How does a small protein grip a surface that is both greasy and positively charged? This site, on a bacterial ASCH domain-containing protein, presented an exposed strand edge and a hydrophobic patch ringed by lysines and arginines. A binder had to satisfy backbone hydrogen bonds, cover nonpolar groups and accommodate all that charge.

Target sequence: MLIPRALLDRIGGGEVTLAFRRWVKPTVKTGGTLKTAIGVLDIVRVEETAAESITEADAVSAGAPSLAVLLGELERRTGTLYRIELAYREPDPRIALREDDELSDEEFRGLAKRLHGMDQRAAGGAWTRRVLTGIERHPMQAAGDLAAQLGFEKEWLKTHVRKLKNLGLTVSHHPGYTLSPRGRTVLARLGR

Starting binder: GTLDIDKYDDYYTLTYSFSYEGTHYEFYGEIDEDDVESEEDLLEFFQEMLYELADYLYDIFNQ

Co-folded model of the target and the binder:
């Protein structure tokens, strides 16, 4: 998703919370992020929609001058119409890359609680430590091969590794994954 | 104008900037590695962003 700087500033200010795009291939997914000049944007939701369902209020929330202008822009493109819900995530300067290798007992307990919650919500049972361990043992292994080795479906693994990445624990590559320094520290403390 | 395409550990960026009639314009795009399943995906993502850029340029030059 390409975003002009003027629109980025309005997203950061909270006045713009939607985007409408017509794409043949969507460039963002629900639960993803965008790293921008102003910080990280959360892609809260990506849904197919129709031009008839876009309201004047939606156009205002998307930063358009009017619904008519927005619709005119969308008609110049081919593809499927998407409604994208955006939220600005303020960077926490205390979690900067310099802090990836050091976790206070309080920070670790918070992360461990979040991982436990993810495991409790999982229909197939606890997975976070198994996936982190799998990535540690098989760095840069393609997601399909890693999923097969761990007994997961490929798309399930990719979705769940993204949740770990959003906590700063993994790094994505072509191919596969590695643990971040923060991820290595967290896994070591979980396993002692 | 200046067009930059960069690769980082787990994402790609596209940035474009230029000045027109005393106004400076900047555009930012990103592709998350988690969304890329093949080189074809990567090319298609860049193509969609370049189409978006063309639309923004059309609006700027036809104001």
């Amino acid at each position: 998703m390409l975003i002009p700087r003027a629109l980025l500033d309005r997203i950061g200010g909270g006045e713009v919370t939607l985007a409408f795009r017509r794409w043949v291939k969507p460039t963002v997914k629900t639960g993803g992020t965008l790293k921008t000049a102003i910080g990280v944007l959360d892609i809260v939701r990506v849904e197919e929609t129709a031009a008839e369902s876009i309201t004047e209020a939606d156009a205002v929330s998307a930063g358009a001058p009017s619904l008519a202008v927005l619709l005119g822009e969308l008609e110049r493109r081919t593809g499927t119409l998407y409604r994208i819900e955006l939220a600005y995530r303020e960077p926490d300067p205390r979690i900067a890359l310099r802090e990836d290798d050091e976790l206070s007992d309080e920070e670790f307990r918070g992360l461990a609680k979040r991982l436990h919650g993810m495991d409790q919500r999982a229909a197939g049972g606890a997975w976070t430590r198994r996936v982190l361990t799998g990535i540690e043992r098989h760095p840069m292994q393609a997601a399909g091969d890693l999923a097969a080795q761990l007994g997961f479906e490929k798309e399930w693994l990719k979705t769940h590794v993204r949740k770990l990445k959003n906590l700063g624990l993994t790094v994505s590559h072509h191919p596969g994954y590695t643990l971040s320094p923060r991820g290595r520290t967290v896994l070591a403390r979980l396993g002692r | 104008g200046t067009l930059d395409i960069d690769k980082y550990d787990d994402y790609y960026t596209l940035t474009y900037s230029f000045s027109y009639e005393g106004t400076h314009y900047e555009f930012y795009g990103e592709i998350d590695e988690d969304d890329v399943e093949s080189e074809e995906d990567l090319l298609e993502f860049f193509q969609e962003m370049l189409y978006e850029l063309a639309d923004y340029l059309y609006d700027i030059f036809n104001q």

Every structure and outcome here was computed by a prediction model, and none was measured in an assay.

The starting binder paired its third strand with the target around I3 and R5, and laid its helix across the target's L2, W23 and K25. Each design was compared with the template, the best binder so far, and its substitutions were carried forward only if it became the new template.

## Design 1: Strand charges

Consider E26->K, E30->R and M49->L, which together worsened predicted binding. Binder position 26 kept its backbone hydrogen bond to target R5 but lost the salt bridge, while the new R30 put positive charge beside target K35. L49 touched target M1 and L2 as methionine had, making the charge reversals the likelier culprits.

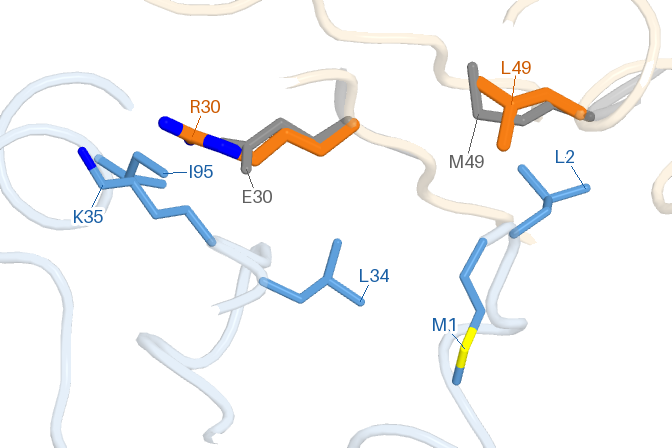
E30->R and M49->L near target M1, L2, L34 and K35, with old side chains gray, new ones orange and target residues blue. The close-ups each come from a single predicted structure, whose polar contacts are dashed; some don't hold up in repeat predictions, and the text doesn't count them.

## Design 2: Shorter loop residues

When E33->D and D35->G were introduced, the model predicted looser binding. Binder E33 had hydrogen-bonded to target H174, and D35 had touched target K29 and paired with R162. The new complex could not be placed reliably, so what became of those contacts was unclear.

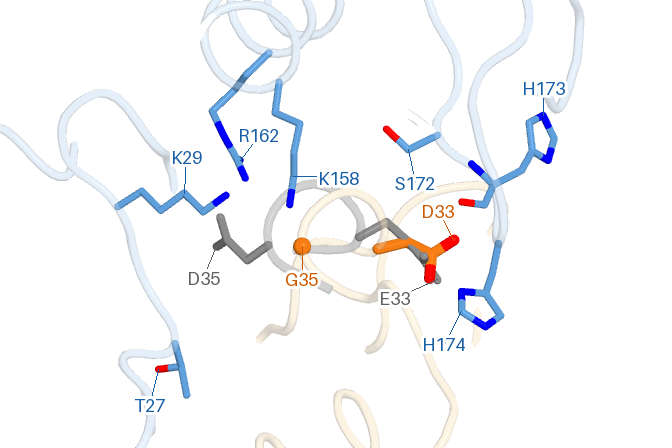
E33->D and D35->G with target K29, R162, S172 and H174.

## Design 3: Small polar groups

For this binder, Y11->N, S17->T and E30->S helped predicted binding, giving a new template. Binder S30 kept glutamate's hydrogen bond to the target's K35 backbone and added backbone pairing with target M1. N11 stayed against target K35, and T17 made no lasting contact. Elsewhere, binder D9 paired with target K35, and binder D32 hydrogen-bonded to target T33. Smaller side chains may have let the strands settle closer together.

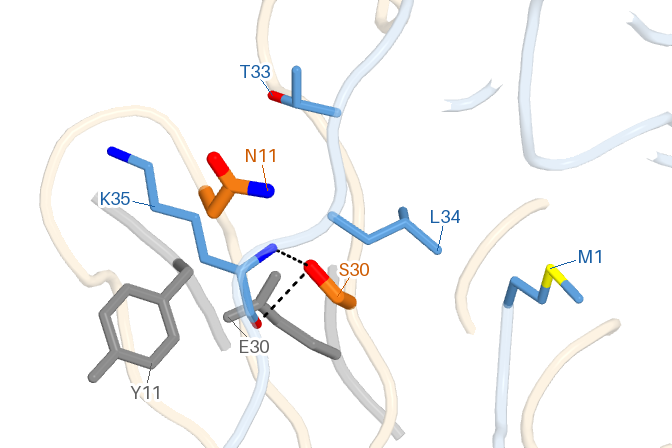
E30->S and Y11->N beside target M1, T33, L34 and K35.

## Design 4: Along the helix

With F45->L and D59->K made, predicted recognition of the target improved, and this became the template. Binder L45 rested against target K25 and T27, as phenylalanine had. Binder D59 had paired with target R76 but sat near the like-charged E73. Lysine reversed that arrangement, pairing with E73, while binder D55 switched from target R77 to R76. Satisfying both E73 and R76 plausibly helped, though neither substitution was tested alone.

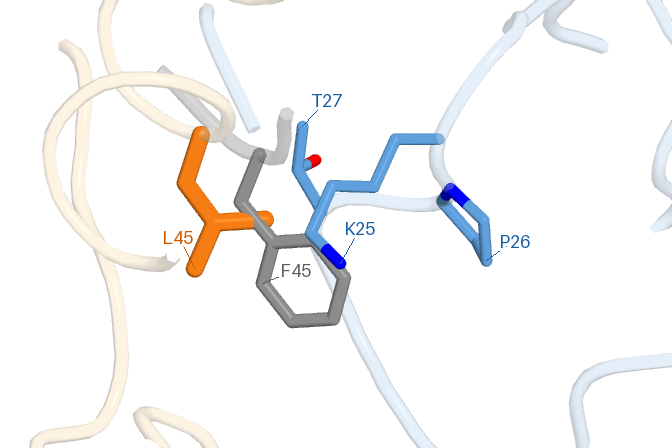
F45->L beside target K25, P26 and T27.

## Design 5: Loop aspartates

Consider D10->N and D35->E, a pair that weakened modelled binding. Binder E35 gained a salt bridge to target K29, while N10 lost aspartate's faint contact with target K35. The binder also lost hydrogen bonds from N11 to the target's T33 backbone and from S30 to target M1, which may have outweighed the new ion pair.

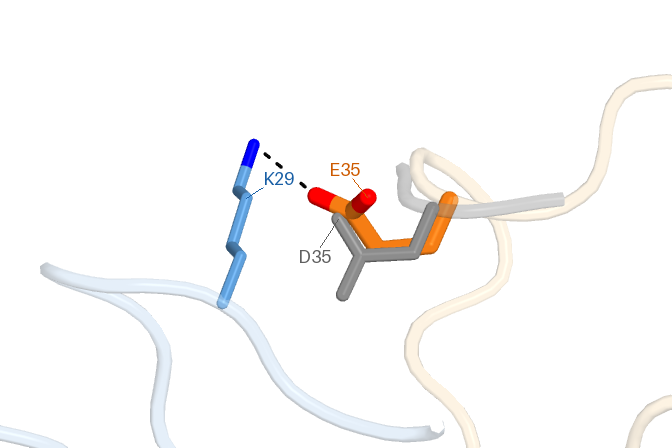
D35->E beside target K29.

## Design 6: A tyrosine and a methionine

Introducing Y8->E and M49->V left predicted binding about steady. Binder Y8 had leaned on target K35 and hydrogen-bonded to R98, whereas glutamate only grazed K35. Binder V49 touched target L2 in place of M1. Neither original side chain seemed essential, unless opposing effects cancelled.

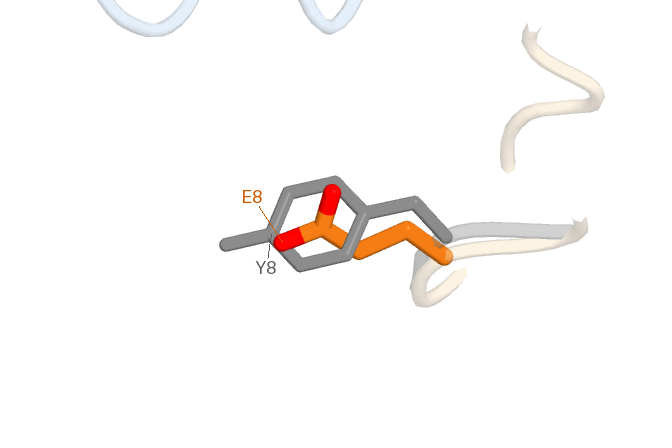
Y8->E, with no target residue close enough to be drawn.

## Design 7: Hydrophobic shapes

In this template, L14->I and L45->Y hindered predicted binding. Binder I14 lost a marginal contact with target L2, and Y45 added target P26 to its neighbours K25 and T27. Contacts shifted elsewhere too: the binder gained salt bridges to target K165 but lost E37's pairing with target K29 and N11's hydrogen bond to target T33. These mixed changes offered no clear explanation.

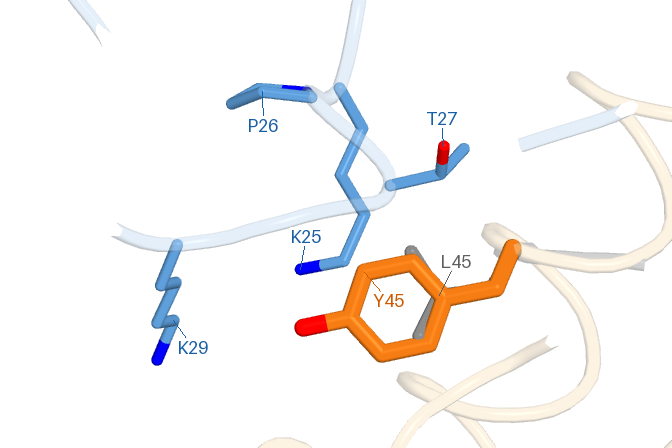
L45->Y near target K25, P26, T27 and K29.

## Design 8: Removing charges

Once D32->Q, E48->Y and K59->M were made, predicted recognition deteriorated sharply. Binder E48 had hydrogen-bonded to the backbone of target V24 and K25 and paired with R77. Of these polar links, tyrosine kept only that to V24. Binder M59 gave up the salt bridge to target E73, while Q32 preserved the hydrogen bonds to target T33. The damage therefore probably came from the helix.

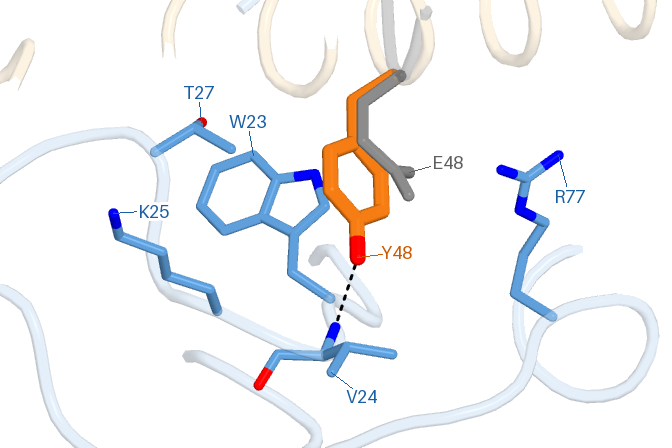
E48->Y among target W23, V24, K25, T27 and R77.

## Design 9: At the margins

Consider D4->E and D34->K, which strengthened predicted binding and supplied the next template. Neither binder aspartate had held a lasting contact in the preceding template, and E4 made none either. Binder K34, however, hydrogen-bonded to the backbone of target G31. Lysine's length and ability to donate to a carbonyl offered a plausible reason for the gain.

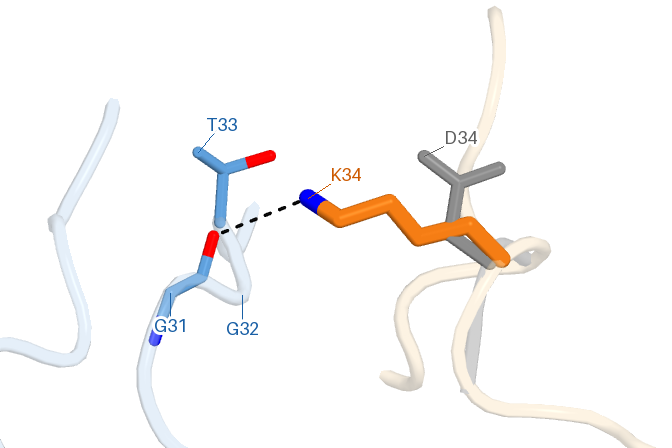
D34->K beside target G31, G32 and T33.

## Design 10: Two glutamates

When E26->D and E48->K went in, modelled binding became much looser. The shorter binder D26 kept its backbone bond to target R5 but lost the salt bridge. Binder K48 lost glutamate's links to target W23, V24 and R77, and binder E44 came away from target K25. As in design 8, a large predicted loss accompanied replacement of E48, suggesting that this loop suited a carboxylate.

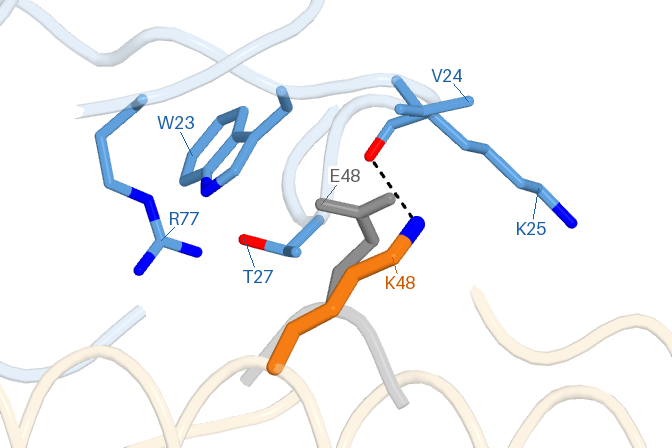
E48->K among target W23, V24, K25, T27 and R77.

## Design 11: Nonpolar replacements

For this binder, E37->M and Y51->I were roughly neutral for predicted binding. Binder M37 traded a salt bridge to target K29 for a glancing contact, and I51 brushed target R77 as lightly as tyrosine had. The lost ion pair apparently mattered little, as is common for those exposed to water.

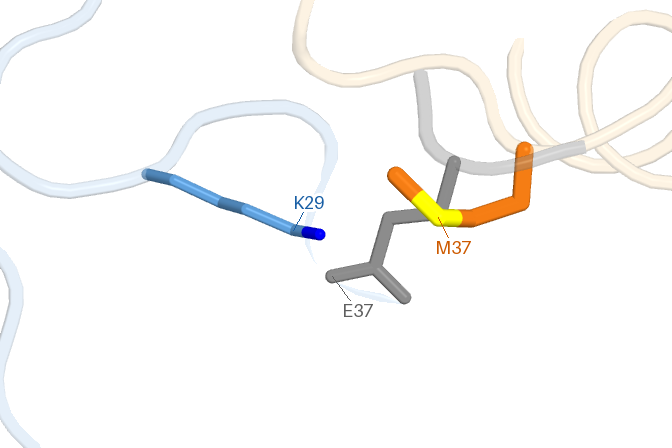
E37->M beside target K29.

## Design 12: Neutral polar replacements

With K7->S and D35->N in place, predicted recognition fell steeply. Binder position 7 had no lasting target contact before or after, and N35 lay against target K29 as aspartate had. Yet binder Y8 left target K35, and binder N11 and K34 lost their hydrogen bonds to the backbone of target T33 and G31. The effect looked indirect, perhaps through altered loop geometry.

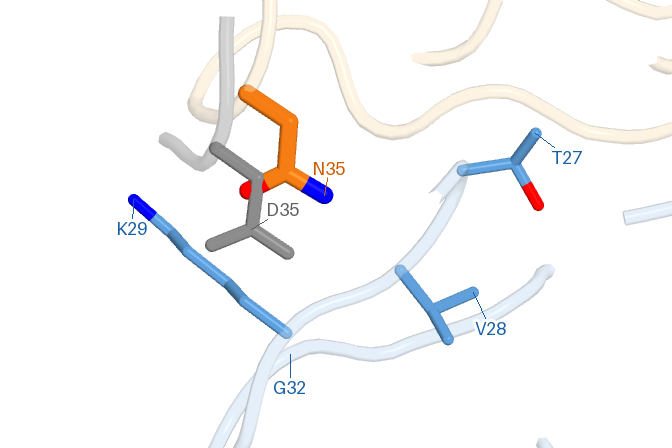
D35->N near target T27, V28, K29 and G32.

## Design 13: Strand and helix

Consider Y28->E and E52->D, which greatly worsened predicted binding. Binder Y28 had covered target R5, L8 and A37. Glutamate kept the backbone pairing with target I3 but turned toward T36 and A37, abandoning R5 and L8. Binder D52 retained its links to target R21 and W23 and gained a salt bridge to R77, but lost the hydrogen bond to the target's L2 backbone. Either substitution could have been costly.

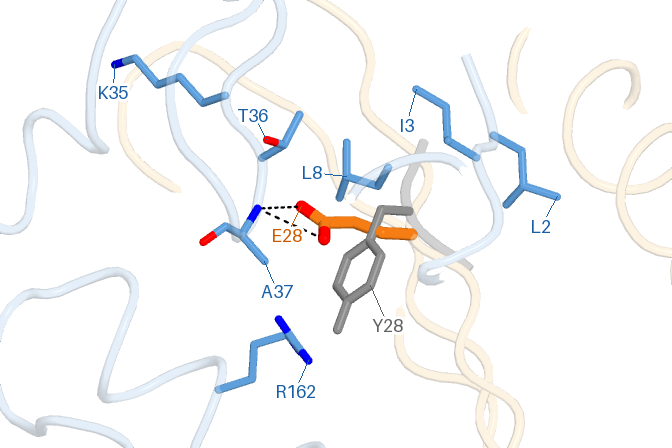
Y28->E near target I3, L8, T36 and A37.

## Design 14: Tyrosines to acids

Introducing Y28->E with Y51->D gave far looser predicted binding. Binder E28 again left target R5 and L8, while binder position 51 went from grazing target R77 to forming a hydrogen bond with it that involved backbone. The shared substitution implicated the loss of Y28, whose broad ring could probably shield nonpolar surface as a carboxylate could not.

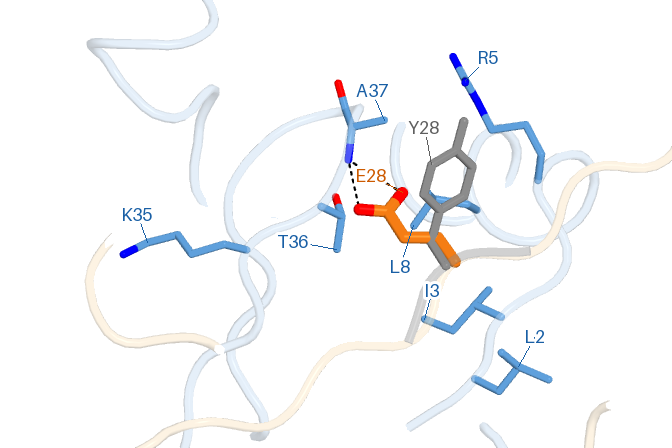
Y28->E near target I3, R5, L8 and A37.

## Design 15: Changing aromatics

In this template, Y8->F and F27->I hindered modelled binding. Binder F8 stayed on target K35 and also reached R94. I27 kept phenylalanine's contacts with target L2 and P4 and added I3, but binder Y56 lost target L2, and binder K59 left target R76. Since position 8 had tolerated glutamate, the branched isoleucine was the likelier problem, perhaps supporting the helix less well.

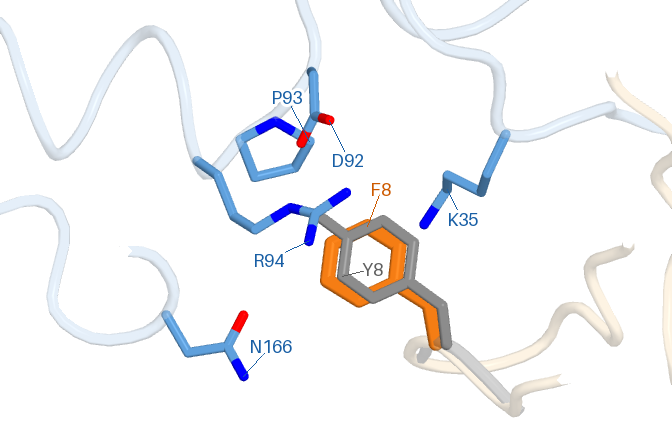
Y8->F near target K35, D92, P93 and R94.

## Design 16: An acid and an amide

After K7->E and D35->Q, predicted recognition deteriorated. Binder E7, unlike lysine, just reached target R162. Binder Q35 added hydrogen bonds to the backbone of target K29 and T30, but its neighbour K34 lost the bond to target G31. The new bonds may have come at the expense of a better loop arrangement.

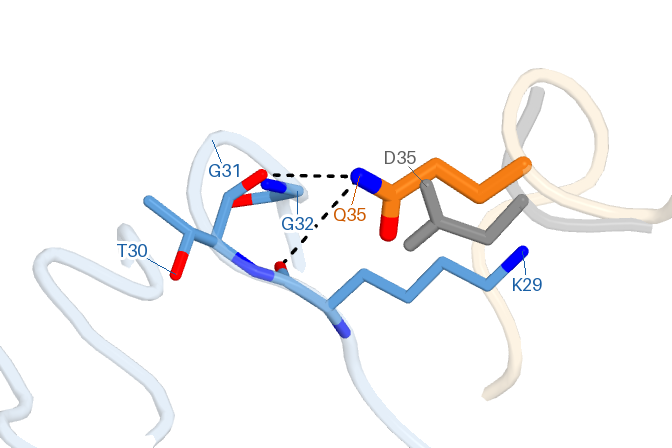
D35->Q beside target K29, T30, G31 and G32.

## Design 17: The helix surface

Consider L45->K and Y51->W, which left predicted binding about the same. Binder L45 had rested on target K25. Lysine brought like charge near it but touched target T27 and hydrogen-bonded to the P26 backbone, possibly compensating. Binder W51 only skimmed target R77, as tyrosine had.

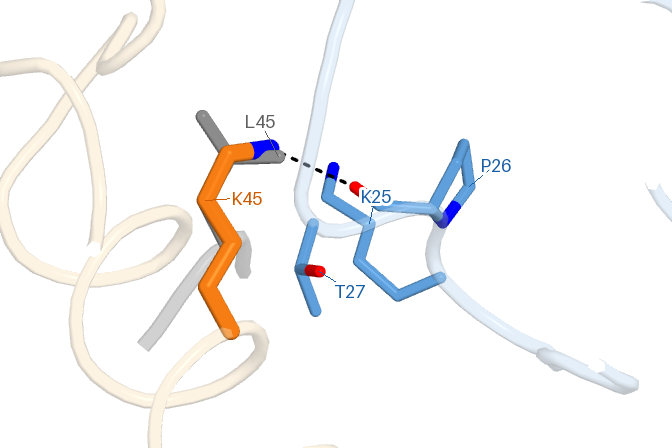
L45->K beside target K25, P26 and T27.

## What the predictions favor

Design 9 was the best overall, with far better predicted binding than the start. It carried D4->E, Y11->N, S17->T, E30->S, D34->K, F45->L and D59->K.

Final binder: GTLEIDKYDDNYTLTYTFSYEGTHYEFYGSIDEKDVESEEDLLELFQEMLYELADYLYKIFNQ

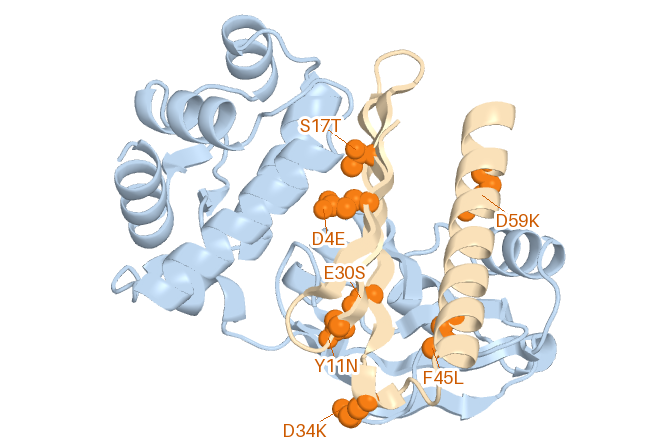
The whole final complex, with the target pale blue, the binder pale orange and side chains that differ from the start as orange spheres.

Because substitutions came in groups, each position's role remained an inference. The predictions favored a binder strand paired with target M1, I3 and R5. On it, E26 reached target R5, aromatic F27 and Y28 covered the hydrophobic patch around target L2, P4 and L8, and a small S30 fitted beside target L34.

On the binder's helix, they favored glutamate at 48 for the target's V24 and K25 backbone and R77, glutamate at 52 for target L2, R21 and W23, and lysine at 59 for target E73. Binder positions 37 and 51 looked more forgiving. In the loop, they favored K34 reaching the target's G31 backbone, with aspartate beside it: every design replacing binder D35 fared worse, though contacts alone did not explain why.

The predictions argued against trading the binder's central aromatics for acidic or branched residues, shortening its key glutamates, or placing positive charge at binder positions 26, 30 and 48. Despite its many basic residues, this target favored charges matched to their immediate neighbours over simply adding more acid.